Student: A methionine sits in the middle of the site on this MarR family transcriptional regulator, with two more along the same helix face. The binder is an 85-residue minibinder.

The target is: MTASDYQQLVVLLQEFSQASDRYVESTGAQFGTHRTDMNALSIIMKYQQRGALPSPKDLSNELQLSSPATTAMLDRLSRLGLIERLRSDHDRRVMRISPTEKAWTKGREMFMPLGMKMMEVIGNYNENELQIITRFMTDAIAGVDSAREEAVTQSPGNLQNPPMGNSIDR

The starting binder is: EVLSKEELKEKMEEFLEELREEGPKLSRRELIKKLVRANKKLWKAYKEREKEEREHGDDDDADENIEEFYNFFQESMKLVIELKQ

Here is the predicted structure of the unmutated complex.
């Protein structure tokens, strides 16, 4: 493996991220949503898949948005029918954000063509090659998460408290 | 043209049955090719039906069609994995 091969892999990871961003931007524009709105929906859905619902503060922290920007984003998503706000009867200050069935359906519709294309790409590789690729991608994702966590903990005046674990628990 | 909801369900079931019958004889690569080919055709058919339903104001039916296709895609992937475990 040459130094050129190492550099090529790093560049390809960056190019893949940029290609994914372009896909999300083009499909999101068809639905009148902003890039930040799509990121927020992804986060809300991840919470729900883990049996939880984020608060507006959780979303503000995850997205690095001010409180007014978070409220504007949630208002847009609510107007599109993609989220609903849930309040506890016991404590009115406890508000949680839930994705609607429309949000799940829209997400599936938006990403189905990409999923089918990725299955076509995956089908070009044998099982041994896929095991290596899976390991590499898993390690790369963990590396990005670790680098982000380190950057957040080293930022002066950070709005977040010190990390409580990996960076997604904020 | 635009297939009925029943015709789409029948085609999905026929494909899953075809995978169960022929799959053990096929390589993993051949199975993935069949999966992708069938899902592309059915996705196109579902999108055509979804467009017609939304033009007539039947958004709930259109959303249901998308969900049915998503479930089929997941089921077909699970079956291919099971056949080549």
């Amino acid at each position: 493996m040459t130094a050129s091969d190492y550099q090529q892999l790093v560049v390809l990871l960056q190019e893949f991220s940029q290609a994914s961003d372009r896909y999300v931007e083009s499909t999101g524009a068809q639905f009148g949503t902003h890039r930040t709105d799509m990121n927020a929906l992804s986060i809300i859905m991840k919470y729900q898949q883990r049996g939880a619902l984020p608060s507006p503060k959780d979303l503000s922290n995850e997205l690095q948005l001010s409180s007014p920007a978070t409220t504007a984003m949630l208002d847009r998503l609510s107007r599109l029918g993609l989220i609903e706000r849930l309040r506890s009867d016991h404590d009115r200050r406890v508000m949680r954000i839930s994705p609607t069935e429309k949000a799940w359906t829209k997400g599936r519709e938006m990403f189905m063509p990409l999923g089918m294309k990725m299955m076509e790409v995956i089908g070009n590789y044998n099982e041994n090659e896929l095991q290596i690729i899976t390991r590499f991608m898993t390690d790369a994702i963990a590396g990005v998460d670790s680098a982000r966590e380190e950057a957040v903990t080293q930022s002066p005046g950070n709005l977040q408290n010190p990390p409580m674990g990996n960076s997604i628990d904020r | 043209e635009v297939l009925s909801k029943e015709e789409l369900k029948e085609k999905m079931e026929e494909f899953l049955e075809e995978l169960r019958e022929e799959g053990p004889k096929l390589s993993r690569r051949e199975l993935i090719k069949k999966l992708v080919r069938a899902n592309k055709k059915l996705w196109k058919a579902y999108k055509e039906r979804e467009k017609e339903e939304r033009e007539h104001g039947d958004d709930d039916d259109a959303d249901e069609n998308i969900e049915e296709f998503y479930n089929f895609f997941q089921e077909s992937m699970k079956l291919v994995i099971e056949l080549k475990q």

How do they meet?

Tutor: All structures and outcomes here are computed, not measured. Binder helices 2 and 3 cover those methionines, M112, M116 and M119, with nonpolar side chains such as W43 and F73. Around them lie the target's polar T105, R108, E109, K117 and E120.

Student: How does binding shift, if at all, with R28Q/E67Q/F73I in the binder?

Tutor: Predicted binding falls sharply. E67 had a salt bridge to target R108, F73 touched all three methionines, and R28 only grazed the target. The variant cannot be placed reliably, so the cause is uncertain.

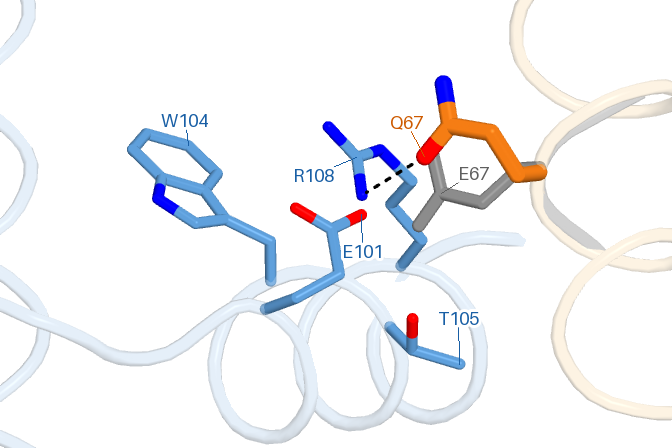
E67Q near target T105 and R108, with the old side chain gray, the new one orange and target residues blue. These views use one predicted model apiece and draw its polar contacts as dashes; the discussion ignores those that don't recur across predictions.

Student: Is R28Y/I32M/Y70K better, worse or a tie?

Tutor: Far worse in the prediction, again without a trustworthy pose. I32 lay against target M119 and G123, and Y70 against R108 and M112. Lysine at 70 may trade aromatic packing for repulsion from R108.

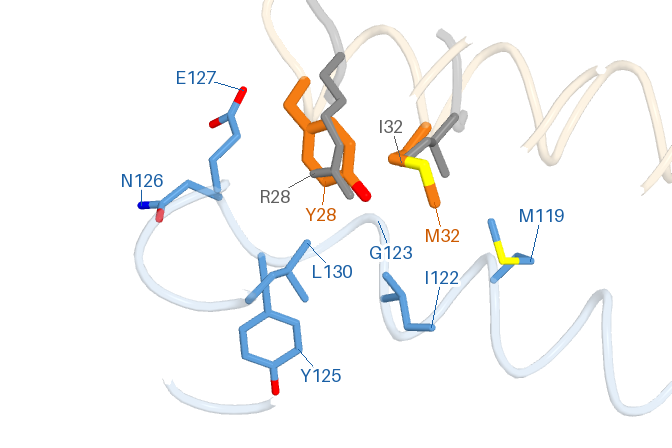
R28Y and I32M near target M119, G123, Y125 and E127.

Student: Is E50K/D63N/E67K expected to keep, gain or lose binding?

Tutor: Likely to lose it. K50 pairs with target E109 and N63 hydrogen-bonds to T105, but the salt bridges from binder 67 to R108 and binder K47 to E109 disappear. Those losses may outweigh the gains.

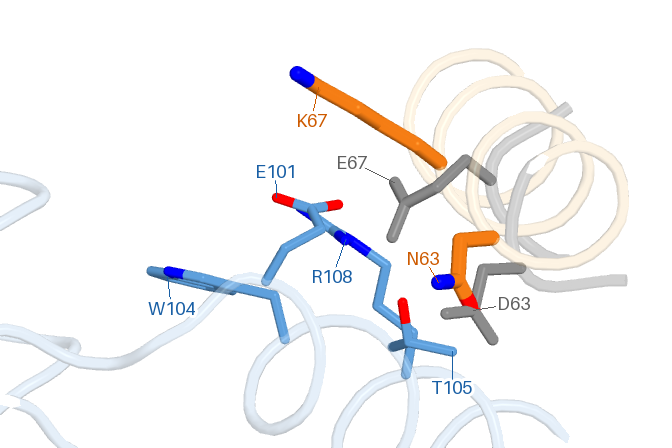
E67K and D63N near target T105 and R108.

Student: Which way does K40E/K47I/E67N shift affinity?

Tutor: Upward; affinity likely rises, and this replaces the start as the best design so far. Position 40 switches its salt bridge from target E120 to K117 and now touches M116. I47 rests against E109, where lysine had a salt bridge, and N67 hydrogen-bonds to both T105 and R108. No one substitution can take the credit.

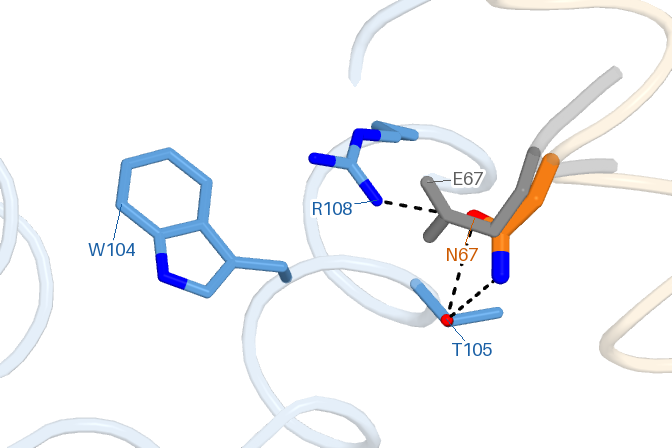
E67N near target W104, T105 and R108.

Student: If that design acquires N39A/K51E/M77I, where does binding move?

Tutor: Upward, the prediction says, so these are kept too. Position 39 still brushes target M116, 51 has no lasting contact, and 77 still meets M119. Binder F69 gains contact with M116 and F73 regains M119, which suggests a closer fit over the methionines.

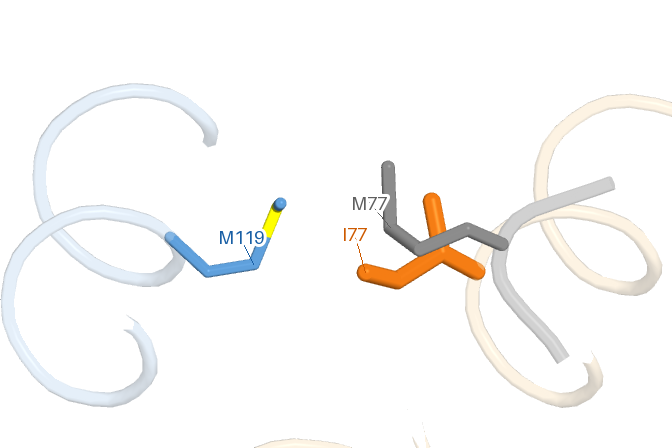
M77I beside target M119.

Student: How does binding shift with D63K/I66V/F73L?

Tutor: Steeply downward, as modelled. K63 still touches target T105, but V66 loses R108 and L73 loses M116. The smaller side chains probably cover the site less fully.

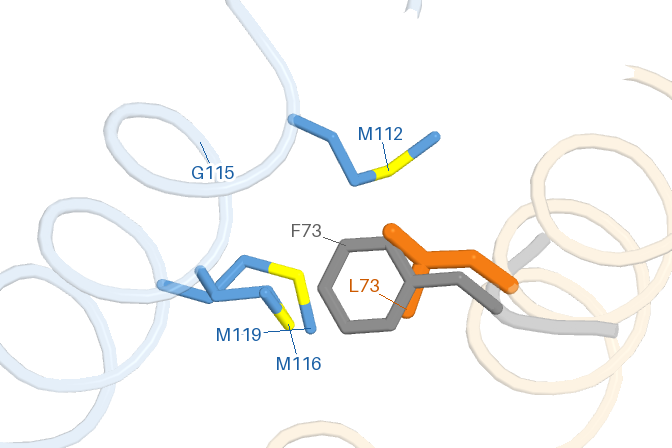
F73L near target M112, M116 and M119.

Student: Better, worse or a tie for R29Q/I66Q/F73V?

Tutor: Predicted to be much worse, with no dependable pose. R29 had hydrogen-bonded to the backbone of target N124, I66 lay against T105, R108 and E109, and F73 spanned the methionines. Disturbing any of these could matter.

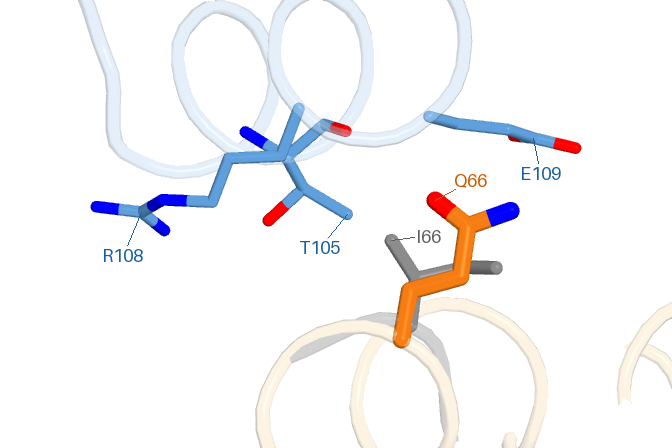
I66Q, laid onto the earlier design's pose, near target T105, R108 and E109.

Student: Should A39N/E40K/I77M keep, gain or lose binding?

Tutor: It is expected to lose a great deal. This step restores three starting residues. N39 and M77 touch target M116 and M119 respectively, but K40 puts a positive charge beside K117, where glutamate had a salt bridge. That reversal is a plausible cause.

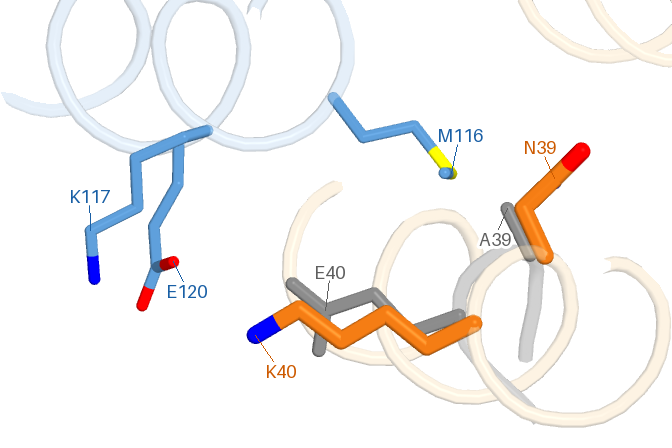
E40K and A39N near target M116, K117 and E120.

Student: In which direction does E40R/R54E/N67E take affinity?

Tutor: Downward; predicted affinity drops. R40 pairs with target E120 but sits near the like-charged K117, and position 54 loses its salt bridge to E109. E67 pairs with R108 but gives up asparagine's hydrogen bonds. The new salt bridges apparently do not repay the losses.

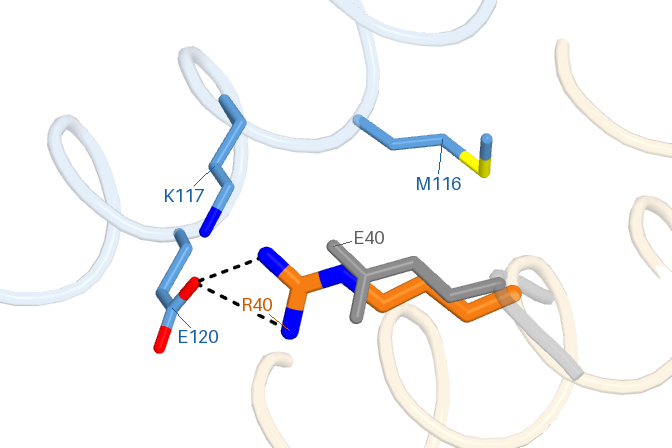
E40R near target M116, K117 and E120.

Student: Suppose the best design so far acquires Y46T/E53L/D59E. Where does binding go?

Tutor: Upward, by prediction, and all three are carried forward. None of these positions holds a steady target contact before or after, and binder F69 loses M116, so the contacts do not explain the gain.

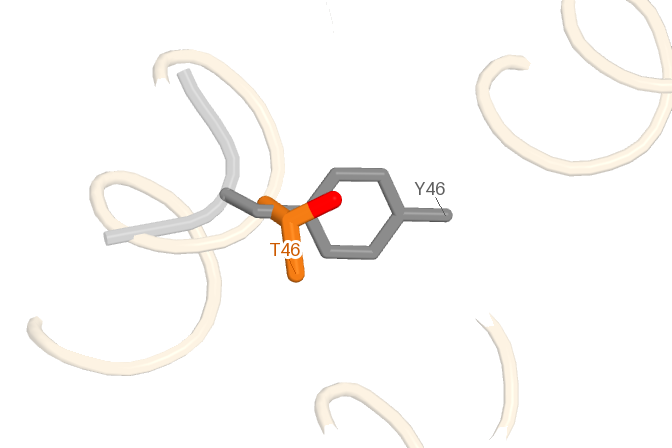
Y46T, with no target residue close enough to be drawn.

Student: Does binding shift with A39Y/N67D/F73L?

Tutor: It shifts far downward in the prediction. Y39 reaches target M116 and M119, but binder E40 loses M116 and K117, perhaps displaced by the bulky ring. D67 swaps hydrogen bonds for a salt bridge to R108, and L73 keeps M112 but loses M116.

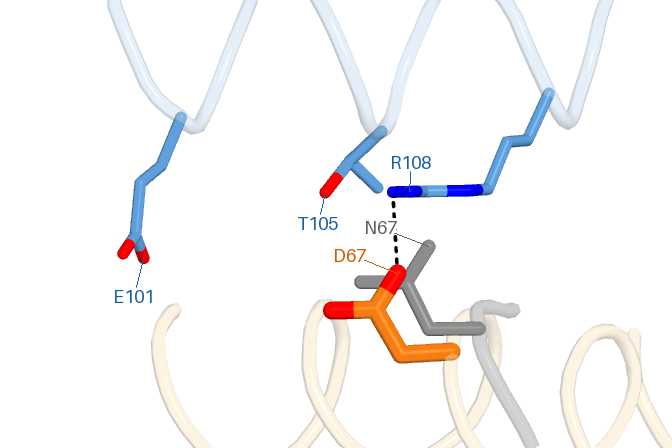
N67D near target E101, T105 and R108.

Student: How would you tag V36T/A39R/N67A: better, worse or tie?

Tutor: Far worse, as computed, and its placement is uncertain. V36 lay against target M119 and E120, and A39 against M116, so polar replacements may suit that greasy patch poorly. Alanine also cannot make N67's side-chain hydrogen bonds.

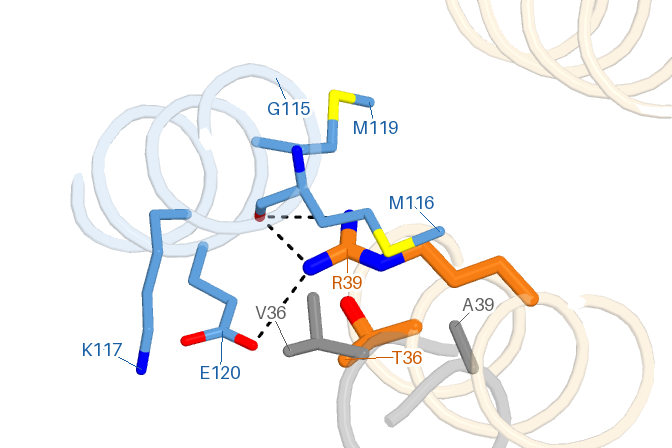
V36T and A39R near target M116, M119 and E120.

Student: Would K25G/E50R/N67D keep, gain or lose binding?

Tutor: It is expected to keep about the same binding, so the best design so far stands. R50 turns a like-charge approach to target E109 into a salt bridge. D67 hydrogen-bonds to T105 and pairs with R108, but nears the negative E101. Position 25 has no steady contact either way. Gains and costs may cancel.

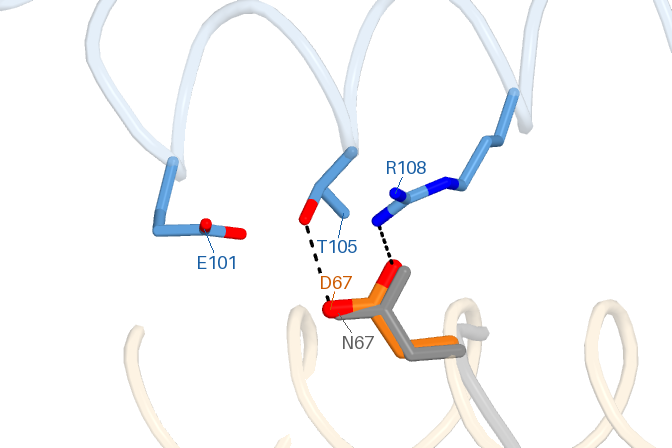
N67D beside target E101, T105 and R108.

Student: Which direction do you predict for affinity with E40R/R54Y/I66L?

Tutor: Downward; affinity likely drops. L66 keeps isoleucine's contacts with target T105 and E109, and Y54 loses only a glancing one. R40 again pairs with E120 while giving up M116 and the bridge to K117, making it the likeliest cause.

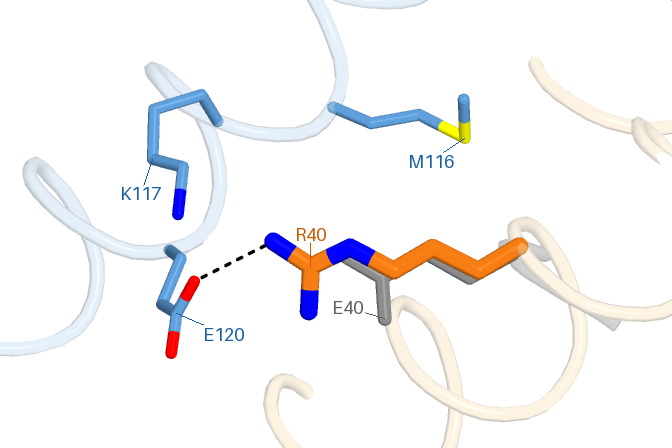
E40R beside target M116, K117 and E120.

Student: If the best design so far takes on I32V/V36N/F69H, where would binding move?

Tutor: Downward, the prediction suggests. V32 and N36 still touch target M119, and H69 still touches M112, so the contacts do not explain it. Smaller or more polar side chains may simply suit methionine less well.

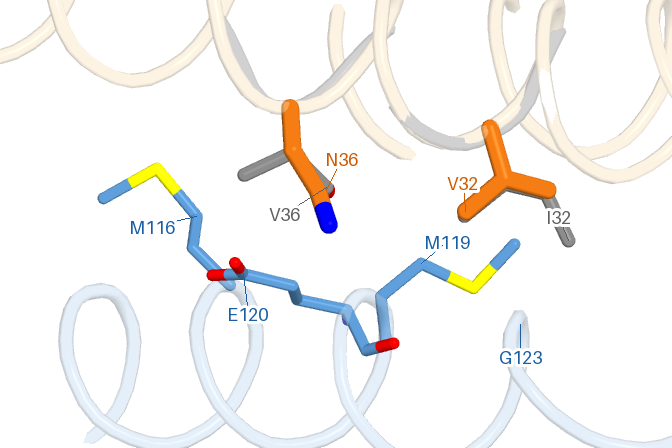
V36N and I32V near target M119, E120 and G123.

Student: Which design is best overall?

Tutor: The one combining K40E/K47I/E67N, N39A/K51E/M77I and Y46T/E53L/D59E. It is predicted to bind far better than the start, with a confidently modelled interface.

Its sequence is: EVLSKEELKEKMEEFLEELREEGPKLSRRELIKKLVRAAEKLWKATIEREEELREHGDEDDADENINEFYNFFQESIKLVIELKQ

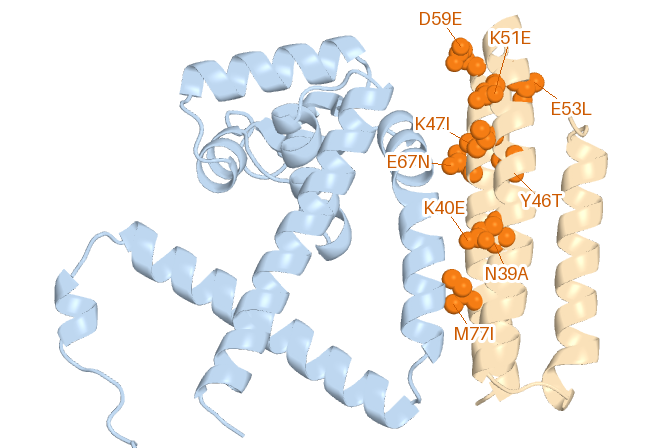
The whole final complex, target pale blue and binder pale orange, with side chains that differ from the start as orange spheres.

Student: What does this target want from a binder?

Tutor: Substitutions always came in threes, so single-position lessons are inferences. The predictions favor a nonpolar cover for target M112, M116 and M119: aromatic rings at binder positions 43, 69, 70 and 73, branched aliphatic side chains at 32, 36 and 77, and a small alanine at 39. W43 was never varied.

At the rim, they favor glutamate at binder 40 to pair with target K117, asparagine at 67 to hydrogen-bond with T105 and R108, and isoleucines at 47 and 66 against E109. They argue against a positive charge at 40, bulk at 39, polar residues over the methionines, and shrinking F73, which came with a large predicted loss in every step that included it.